The binder covers a mostly helical surface on an HPt domain-containing protein from Roseovarius. One stretch of this target offers hydrophobic side chains flanked by positive charges, while another offers small glycine and serine residues with acidic groups nearby.

Target sequence: MEDLDQIMAQRLAKTRDLFLKVLAERDREIVEARRKVEQEEAPIDTGMAEIRSVYHRIAGSAGSLGFADFGDLASTFEATIDSLREARRTDPTGWAAVVRDSEIFRSRIAQLLQNR

Starting minibinder, 87 residues: MKLTFDEAVEKALKEGYSILFYQKNKFSKGGKAAMAILKNEKGKYLFVKYNIKDGLLIYEGKEFNAKDYPSEDELFEDLILFFIYRS

A model of the two together, with the target as the first chain:
Amino acid sequence: MEDLDQIMAQRLAKTRDLFLKVLAERDREIVEARRKVEQEEAPIDTGMAEIRSVYHRIAGSAGSLGFADFGDLASTFEATIDSLREARRTDPTGWAAVVRDSEIFRSRIAQLLQNR
Amino acid sequence: MKLTFDEAVEKALKEGYSILFYQKNKFSKGGKAAMAILKNEKGKYLFVKYNIKDGLLIYEGKEFNAKDYPSEDELFEDLILFFIYRS
Repeated sequence: MEDLDQIMAQRLAKTRDLFLKVLAERDREIVEARRKVEQEEAPIDTGMAEIRSVYHRIAGSAGSLGFADFGDLASTFEATIDSLREARRTDPTGWAAVVRDSEIFRSRIAQLLQNR
Repeated sequence: MKLTFDEAVEKALKEGYSILFYQKNKFSKGGKAAMAILKNEKGKYLFVKYNIKDGLLIYEGKEFNAKDYPSEDELFEDLILFFIYRS
């Protein structure tokens, strides 16, 4: 019989694997949000909110699942979007900052998926 | 009402739940990120999550039935995917 510690370790490992599989979908959501703004299908504020939602969902679970630095990055980029929106900087300069942060974030996703 | 994550899990244990998954992350400054999934004898599931931004969130997973799965591992996978996708 497996003991409780071994079962929990196996479940944690499985949970981390599933989290990583979901990250590919989170990456596509960022790309789509950016595409809609850059193709003038959505306003900048909408694109910021959609990307913020991606960061929020990752920040809510990544730290608990052992991806501490990644969760911190998500929280930081979420806070940047919040600050821009509070300052009413939902304009092209603010958007450029969000795009730059999202490229850093997407690079980190790629690293996590490569190092599985 | 001001339950902490630990108090919510302890309350569930006293009500007959057992832990399926439990993880606390100490990296959150001033507050913790934590998650748990619990199950009782009647097959009822409970999802408990805490983080600084959202506070404590508790969800009863009434849509989950163990008989719909060929194994506990496949059930657990769906519970975790549900938890990851729910924000």

All structures and effects on binding are computed, and none has been tested experimentally.

The binder's second helix lies along target residues Arg11 to Glu25, and its first two strands reach across to the region around target Ser64. Each variant is made from, and compared with, the working design, meaning the best one so far. Edited residues always belong to the binder.

## Variant 1: Ala34Leu

Ala34, in strand 2, hydrogen-bonds through its backbone to target Ser64. Ala34Leu is expected to weaken binding, and the variant has no reliable bound model. A backbone bond gains nothing from a larger side chain, and leucine may crowd this close approach. Alanine stays.

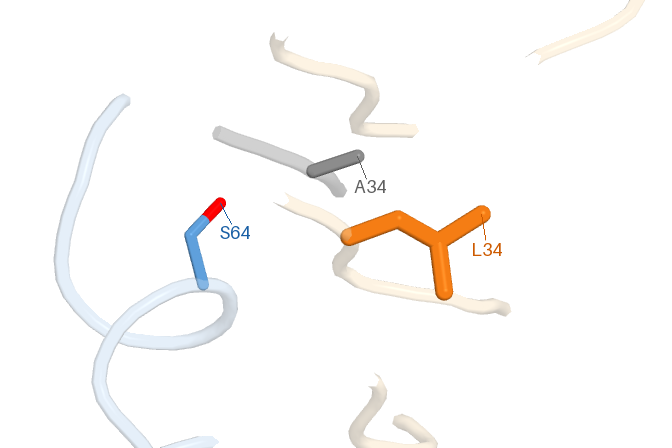
Ala34Leu beside target Ser64, with the old side chain in gray, the new one in orange and the target in blue. Throughout, dashed lines are the polar contacts of just the one model drawn; the description keeps to bonds found in a majority of the models.

## Variant 2: Glu77Gly

Glu77, in helix 2, forms a salt bridge with target Lys14 and rests against Leu18. The Glu77Gly variant is predicted to bind worse and is set aside. Its placement is uncertain, but glycine has no side chain to make either contact, and its flexibility may also loosen the helix.

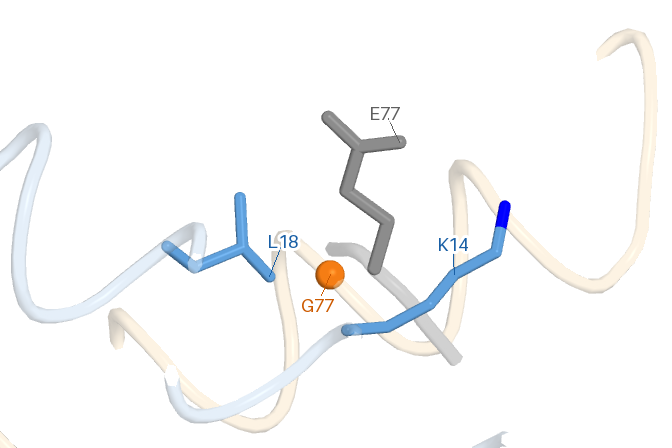
Glu77Gly with target Lys14 and Leu18.

## Variant 3: Phe76Asp and Ile84Leu

On helix 2, Phe76 lies against target Arg11, and Ile84 against target Phe19 and Val22. With Phe76Asp and Ile84Leu, the binder is predicted to hold less strongly, so neither is kept. No dependable complex emerges. Aspartate gives up a broad aromatic face, and leucine branches differently from isoleucine; either could spoil the fit.

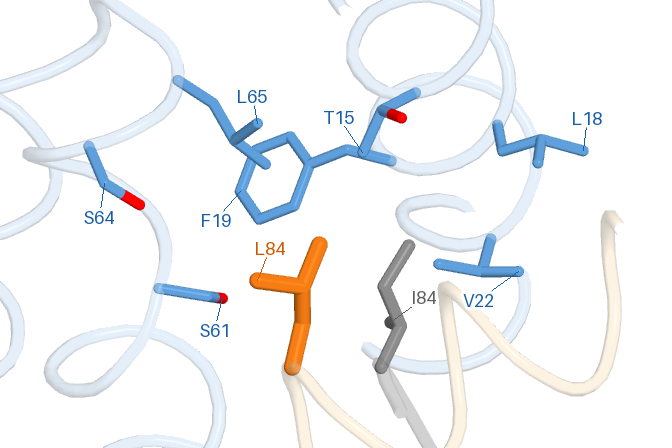
Ile84Leu amid target residues including Leu18, Phe19, Val22 and Leu65.

## Variant 4: Phe27Ser

Phe27, in strand 1, contacts target Gly63, Ala68, Gly71 and Asp72. Phe27Ser is likely beneficial for modeled binding. Serine only grazes target Ala68, while binder Asn25 gains a hydrogen bond to the backbone of target Ser64. Removing a bulky ring from this partly acidic patch may let the strand settle better. This variant becomes the working design.

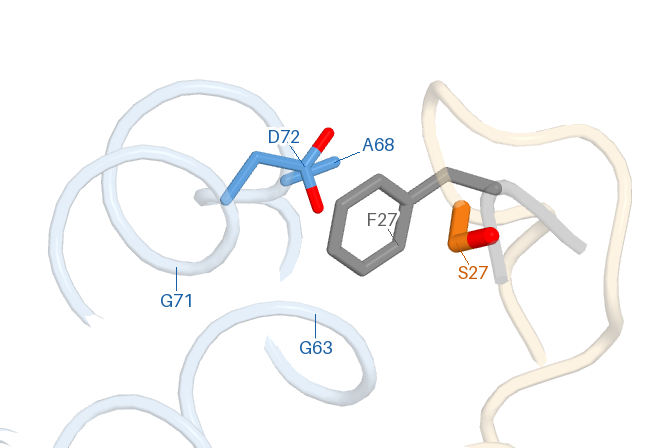
Phe27Ser with target Gly63, Ala68, Gly71 and Asp72.

## Variant 5: Asn51Glu and Ile80Met

Asn51, in strand 3, hydrogen-bonds to the backbone of target Gly60, and Ile80, in helix 2, meets target Thr15 and Leu18. Together, Asn51Glu and Ile80Met are expected to weaken binding greatly. The variant cannot be placed reliably and is dropped. Glutamate lacks asparagine's side-chain hydrogen-bond donor, and flexible methionine may fit less snugly, but their effects cannot be separated.

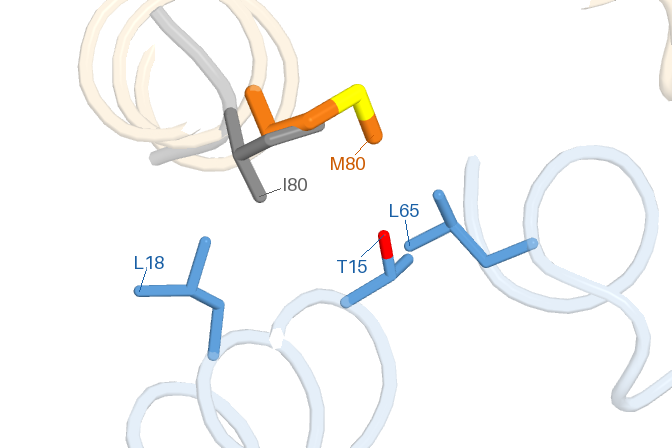
Ile80Met with target Thr15, Leu18 and Leu65.

## Variant 6: Phe21Val and Gln23Met

In strand 1, Phe21 covers target Arg11, Leu12 and Thr15, and Gln23 also touches that leucine. The variant carrying Phe21Val and Gln23Met is predicted to bind worse, and its bound arrangement is unclear. Valine's short reach or the loss of glutamine's polar amide could be responsible. Neither edit is retained.

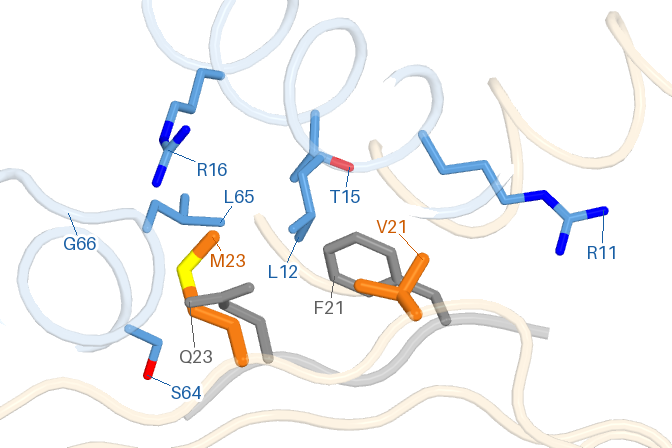
Phe21Val and Gln23Met near target residues including Arg11, Leu12, Thr15 and Ser64.

## Variant 7: Ser28Lys and Tyr85Lys

Loop residue Ser28 hydrogen-bonds to target Asp72. Tyr85, in helix 2, leans on target Val22 and Arg26 and hydrogen-bonds to Glu25. Given Ser28Lys and Tyr85Lys, the binder is predicted to hold about as strongly. Lys28 finds no lasting partner, while Lys85 keeps the Val22 contact and forms a salt bridge with target Glu25, perhaps offsetting the losses. The working design is unchanged.

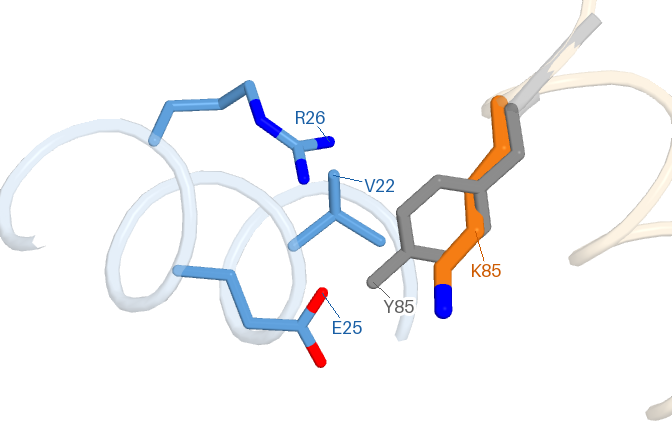
Tyr85Lys with target Val22, Glu25 and Arg26.

## Variant 8: Lys49Asp and Asp73Ile

Lys49, in strand 3, just brushes target Gly60, and Asp73, in helix 2, has no consistent target contact. Lys49Asp with Asp73Ile is likely very detrimental to modeled binding, and the pair is discarded. There is no trustworthy complex, and the old contacts do not explain the loss. Reversing one charge and removing another might disturb the binder's own structure.

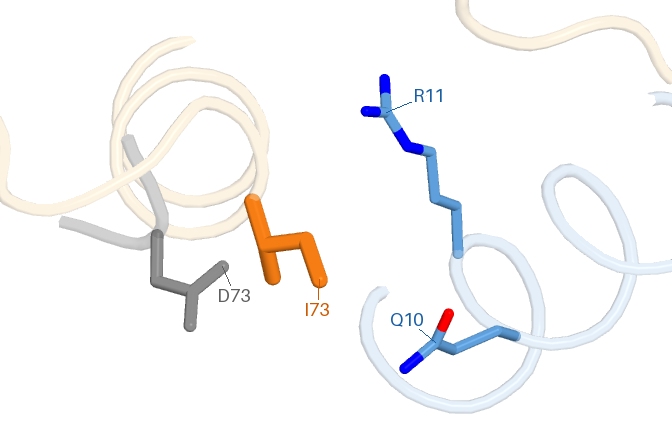
Asp73Ile with target Gln10 and Arg11.

## Variant 9: Asp54Gln and Glu77Leu

Asp54, in strand 4, lightly touches target His56 and Gly60, while Glu77 lies against target Lys14 and Leu18. Asp54Gln plus Glu77Leu is expected to weaken binding sharply and is not kept. The binding geometry is unresolved. Leucine, like glycine earlier, removes a negative charge beside target Lys14, which may matter, although Asp54Gln could share the blame.

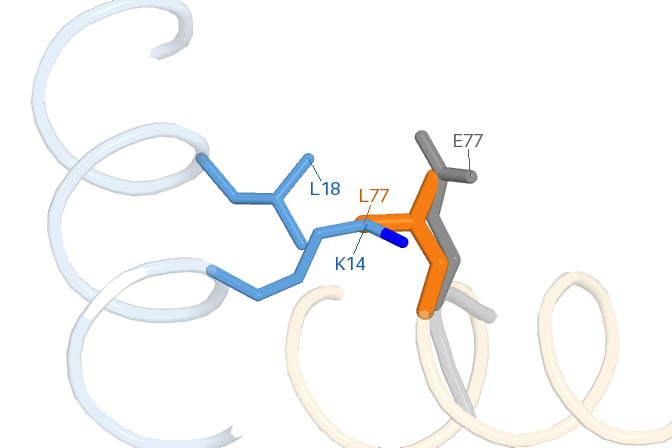
Glu77Leu, with the variant laid onto the earlier design's pose, beside target Lys14 and Leu18.

## Variant 10: Ile19Leu and Ser87Asp

Ile19, in strand 1, skims target Met8. The terminal Ser87 sits against target Arg57 and hydrogen-bonds to its backbone. The variant with Ile19Leu and Ser87Asp is predicted to bind about the same. Leu19 still skims Met8, and Asp87 hardly reaches Arg57. Binder Lys29 and Ala33 also lose their contacts with target Asp72 and Gly63, respectively. These contacts seem to carry little weight here, and the working design stands.

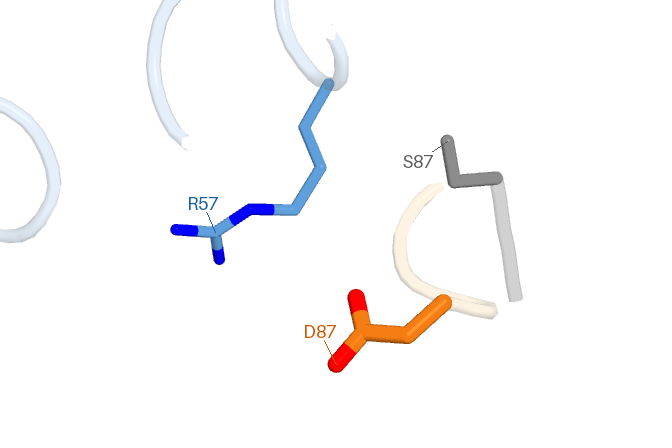
Ser87Asp beside target Arg57, with the old binder laid onto the new pose.

## Variant 11: Leu20Ser and Ala33Ser

Leu20, in strand 1, makes a backbone hydrogen bond to target Arg11, and Ala33, in strand 2, nestles against target Gly63 and Ser64. If Leu20Ser and Ala33Ser are made, predicted binding falls, and no convincing complex forms in the model. Losing leucine might unsettle the strand, or Ser33 might bury an unpaired hydroxyl. Both are left behind.

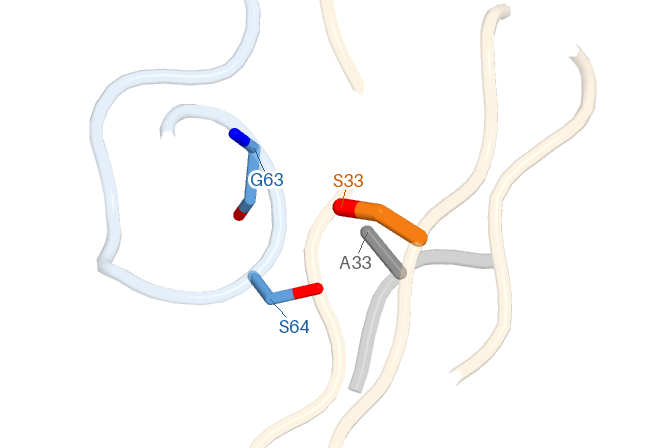
Ala33Ser with target Gly63 and Ser64.

## Variant 12: Phe21Ala and Ser28Lys

Phe21 spans target Arg11, Leu12 and Thr15, and Ser28 hydrogen-bonds to target Asp72. Phe21Ala with Ser28Lys is likely beneficial for computed binding, and both enter the working design.

Ala21 merely grazes target Met8, but Lys28 lies against target Asp69 and makes a backbone hydrogen bond to it. Binder Gln23 gains contact with target Leu65, Ser27 with target Ala68, and Asn25 bonds to the backbone of target Gly63, while binder Lys29 leaves target Asp72. A shift of the strand and loop may outweigh the lost ring. Lys28 made no such contacts in variant 7, so its role seems to depend on context.

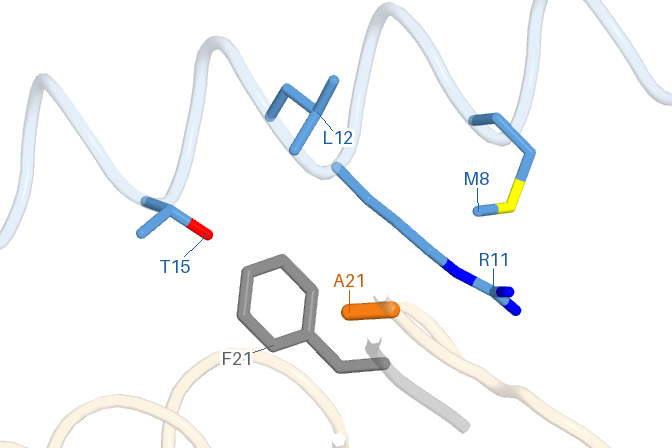
Phe21Ala with target Met8, Arg11, Leu12 and Thr15.

## Variant 13: Ala34Gln

Ala34 now makes only light contact with target Ser64. Ala34Gln is expected to weaken binding severely, and the variant has no well-defined placement. Both hydrophobic leucine and polar glutamine fare worse here, which suggests a limit on size. Alanine remains.

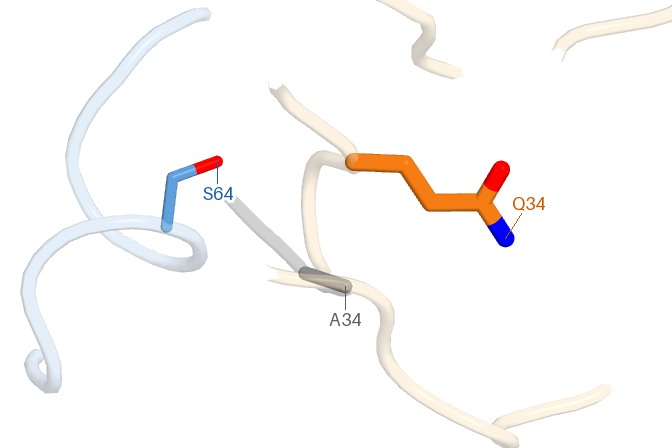
Ala34Gln beside target Ser64.

## Variant 14: Ala21Phe and Met35Leu

Ala21 scarcely reaches target Met8, while Met35, in strand 2, rests on target Ser64 and Leu65. The variant with Ala21Phe and Met35Leu is predicted to bind far better and becomes the working design.

Phe21 again covers target Arg11, Leu12 and Thr15, and Leu35 sits on target Ser64. Binder Ala34 regains its backbone bond to that serine and Phe83 meets target Ser61, although Gln23 loses target Leu65. The shorter leucine may let the sheet seat closely with the ring in place, but neither edit is tested alone.

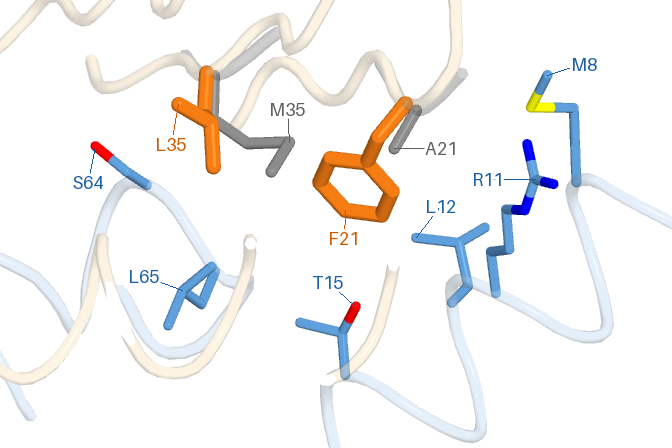
Ala21Phe and Met35Leu with target Met8, Arg11, Leu12, Thr15, Ser64 and Leu65.

## Variant 15: Asn25Gly and Ser27Ala

In strand 1, Asn25 hydrogen-bonds to the backbone of target Gly63. Ser27 touches target Ala68 and Asp69 and hydrogen-bonds to Asp72. With Asn25Gly and Ser27Ala, the binder is predicted to hold less strongly. Gly25 has no stable target contact, and Ala27 only brushes serine's former partners. Removing the polar groups probably frees this end of the strand, and the edits are dropped.

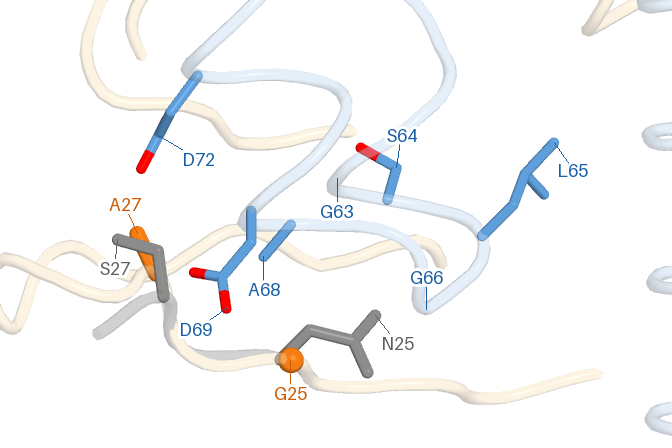
Asn25Gly and Ser27Ala near target residues including Gly63, Ala68, Asp69 and Asp72.

## Variant 16: Phe76Arg

Phe76 still lies against target Arg11. Phe76Arg is likely highly detrimental to modeled binding, so phenylalanine stays. No reliable structure shows the new contacts, but the edit plausibly trades favorable packing for repulsion between positive charges. Aspartate here also belongs to a poorer variant, consistent with a preference for an uncharged ring.

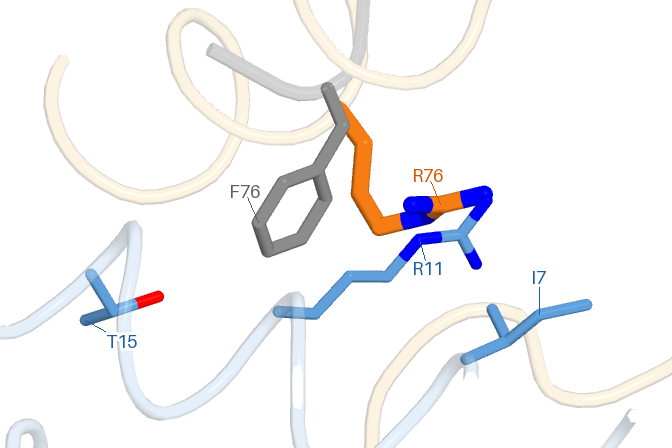
Phe76Arg, with the variant laid onto the earlier design's pose, near target Ile7, Arg11 and Thr15.

## Variant 17: Phe83Met and Ser87Asn

Phe83, in helix 2, covers target Ser61, Ser64 and Leu65, and Ser87 fits against target Gly60 and Ser61. Phe83Met with Ser87Asn is expected to weaken binding. Met83 only skims Ser61, Asn87 grazes target Arg57 and Gly60, and binder Ala34 loses its bond to Ser64. A broad ring and a small terminal residue may suit this surface better, and both are retained.

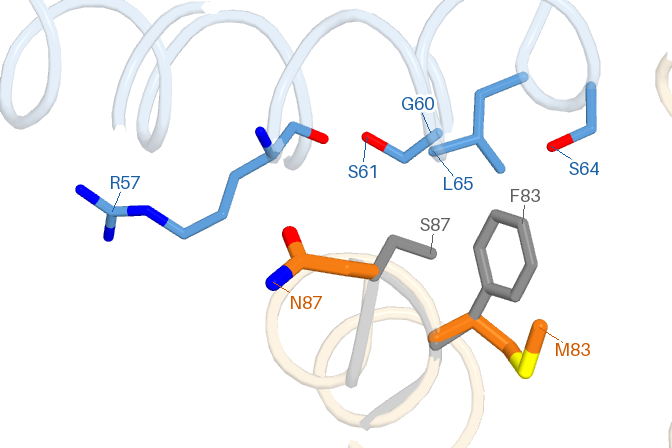
Phe83Met and Ser87Asn with target Arg57, Gly60, Ser61, Ser64 and Leu65.

## Variant 18: Phe21Leu

Phe21 contacts target Arg11, Leu12 and Thr15. The Phe21Leu variant is predicted to bind about equally well. Leucine keeps Arg11 and Leu12 but misses Thr15, and binder Glu72 loses its salt bridge with Arg11. The remaining packing apparently suffices without an aromatic ring. With no clear gain, Phe21 stays.

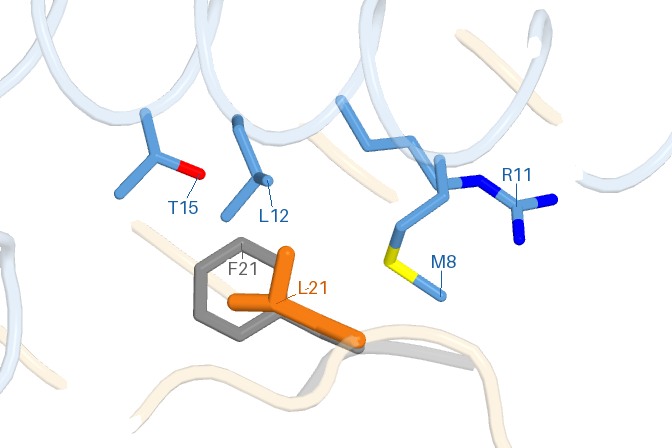
Phe21Leu with target Met8, Arg11, Leu12 and Thr15.

## What this target wants

The best design overall is variant 14, which differs from the start by Phe27Ser, Ser28Lys and Met35Leu and is predicted to bind far better.

Final sequence: MKLTFDEAVEKALKEGYSILFYQKNKSKKGGKAALAILKNEKGKYLFVKYNIKDGLLIYEGKEFNAKDYPSEDELFEDLILFFIYRS

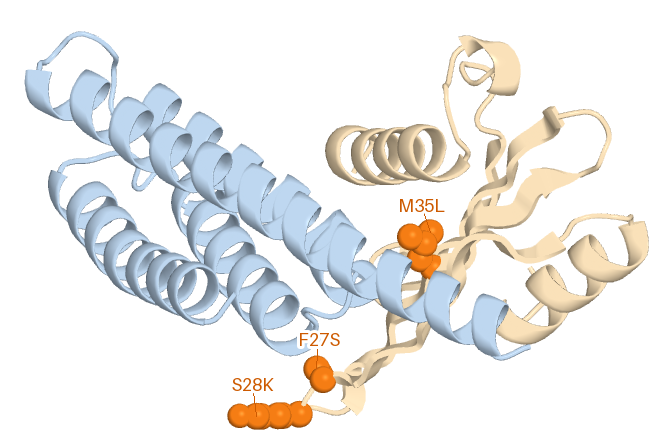
The whole final complex, with the target in pale blue, the binder in pale orange and side chains that differ from the start as orange spheres.

Along target Arg11 to Val22, the predictions favor a hydrophobic binder face with acidic partners for the target's positive charges. Phe76 lies against the arginine, Ile80 and Ile84 pack around target Leu18, and Glu77 pairs with target Lys14. Binder position 21 is more tolerant, accepting phenylalanine or leucine, and even alanine alongside Ser28Lys.

Over target Gly60 to Leu65, they favor a close fit, with a small Ala34 beside Leu35 and a broad Phe83. Toward target Asp69 and Asp72, they favor a polar strand end and loop built from Asn25, Ser27 and Lys28. The evidence is most direct at binder positions 21, 27, 34, 76 and 77, where edits are tested singly.

The predictions argue against bulk at binder position 34, phenylalanine at 27, a charge at 76, removing the glutamate at 77, and stripping the hydrogen-bonding side chains from 25 and 27 together.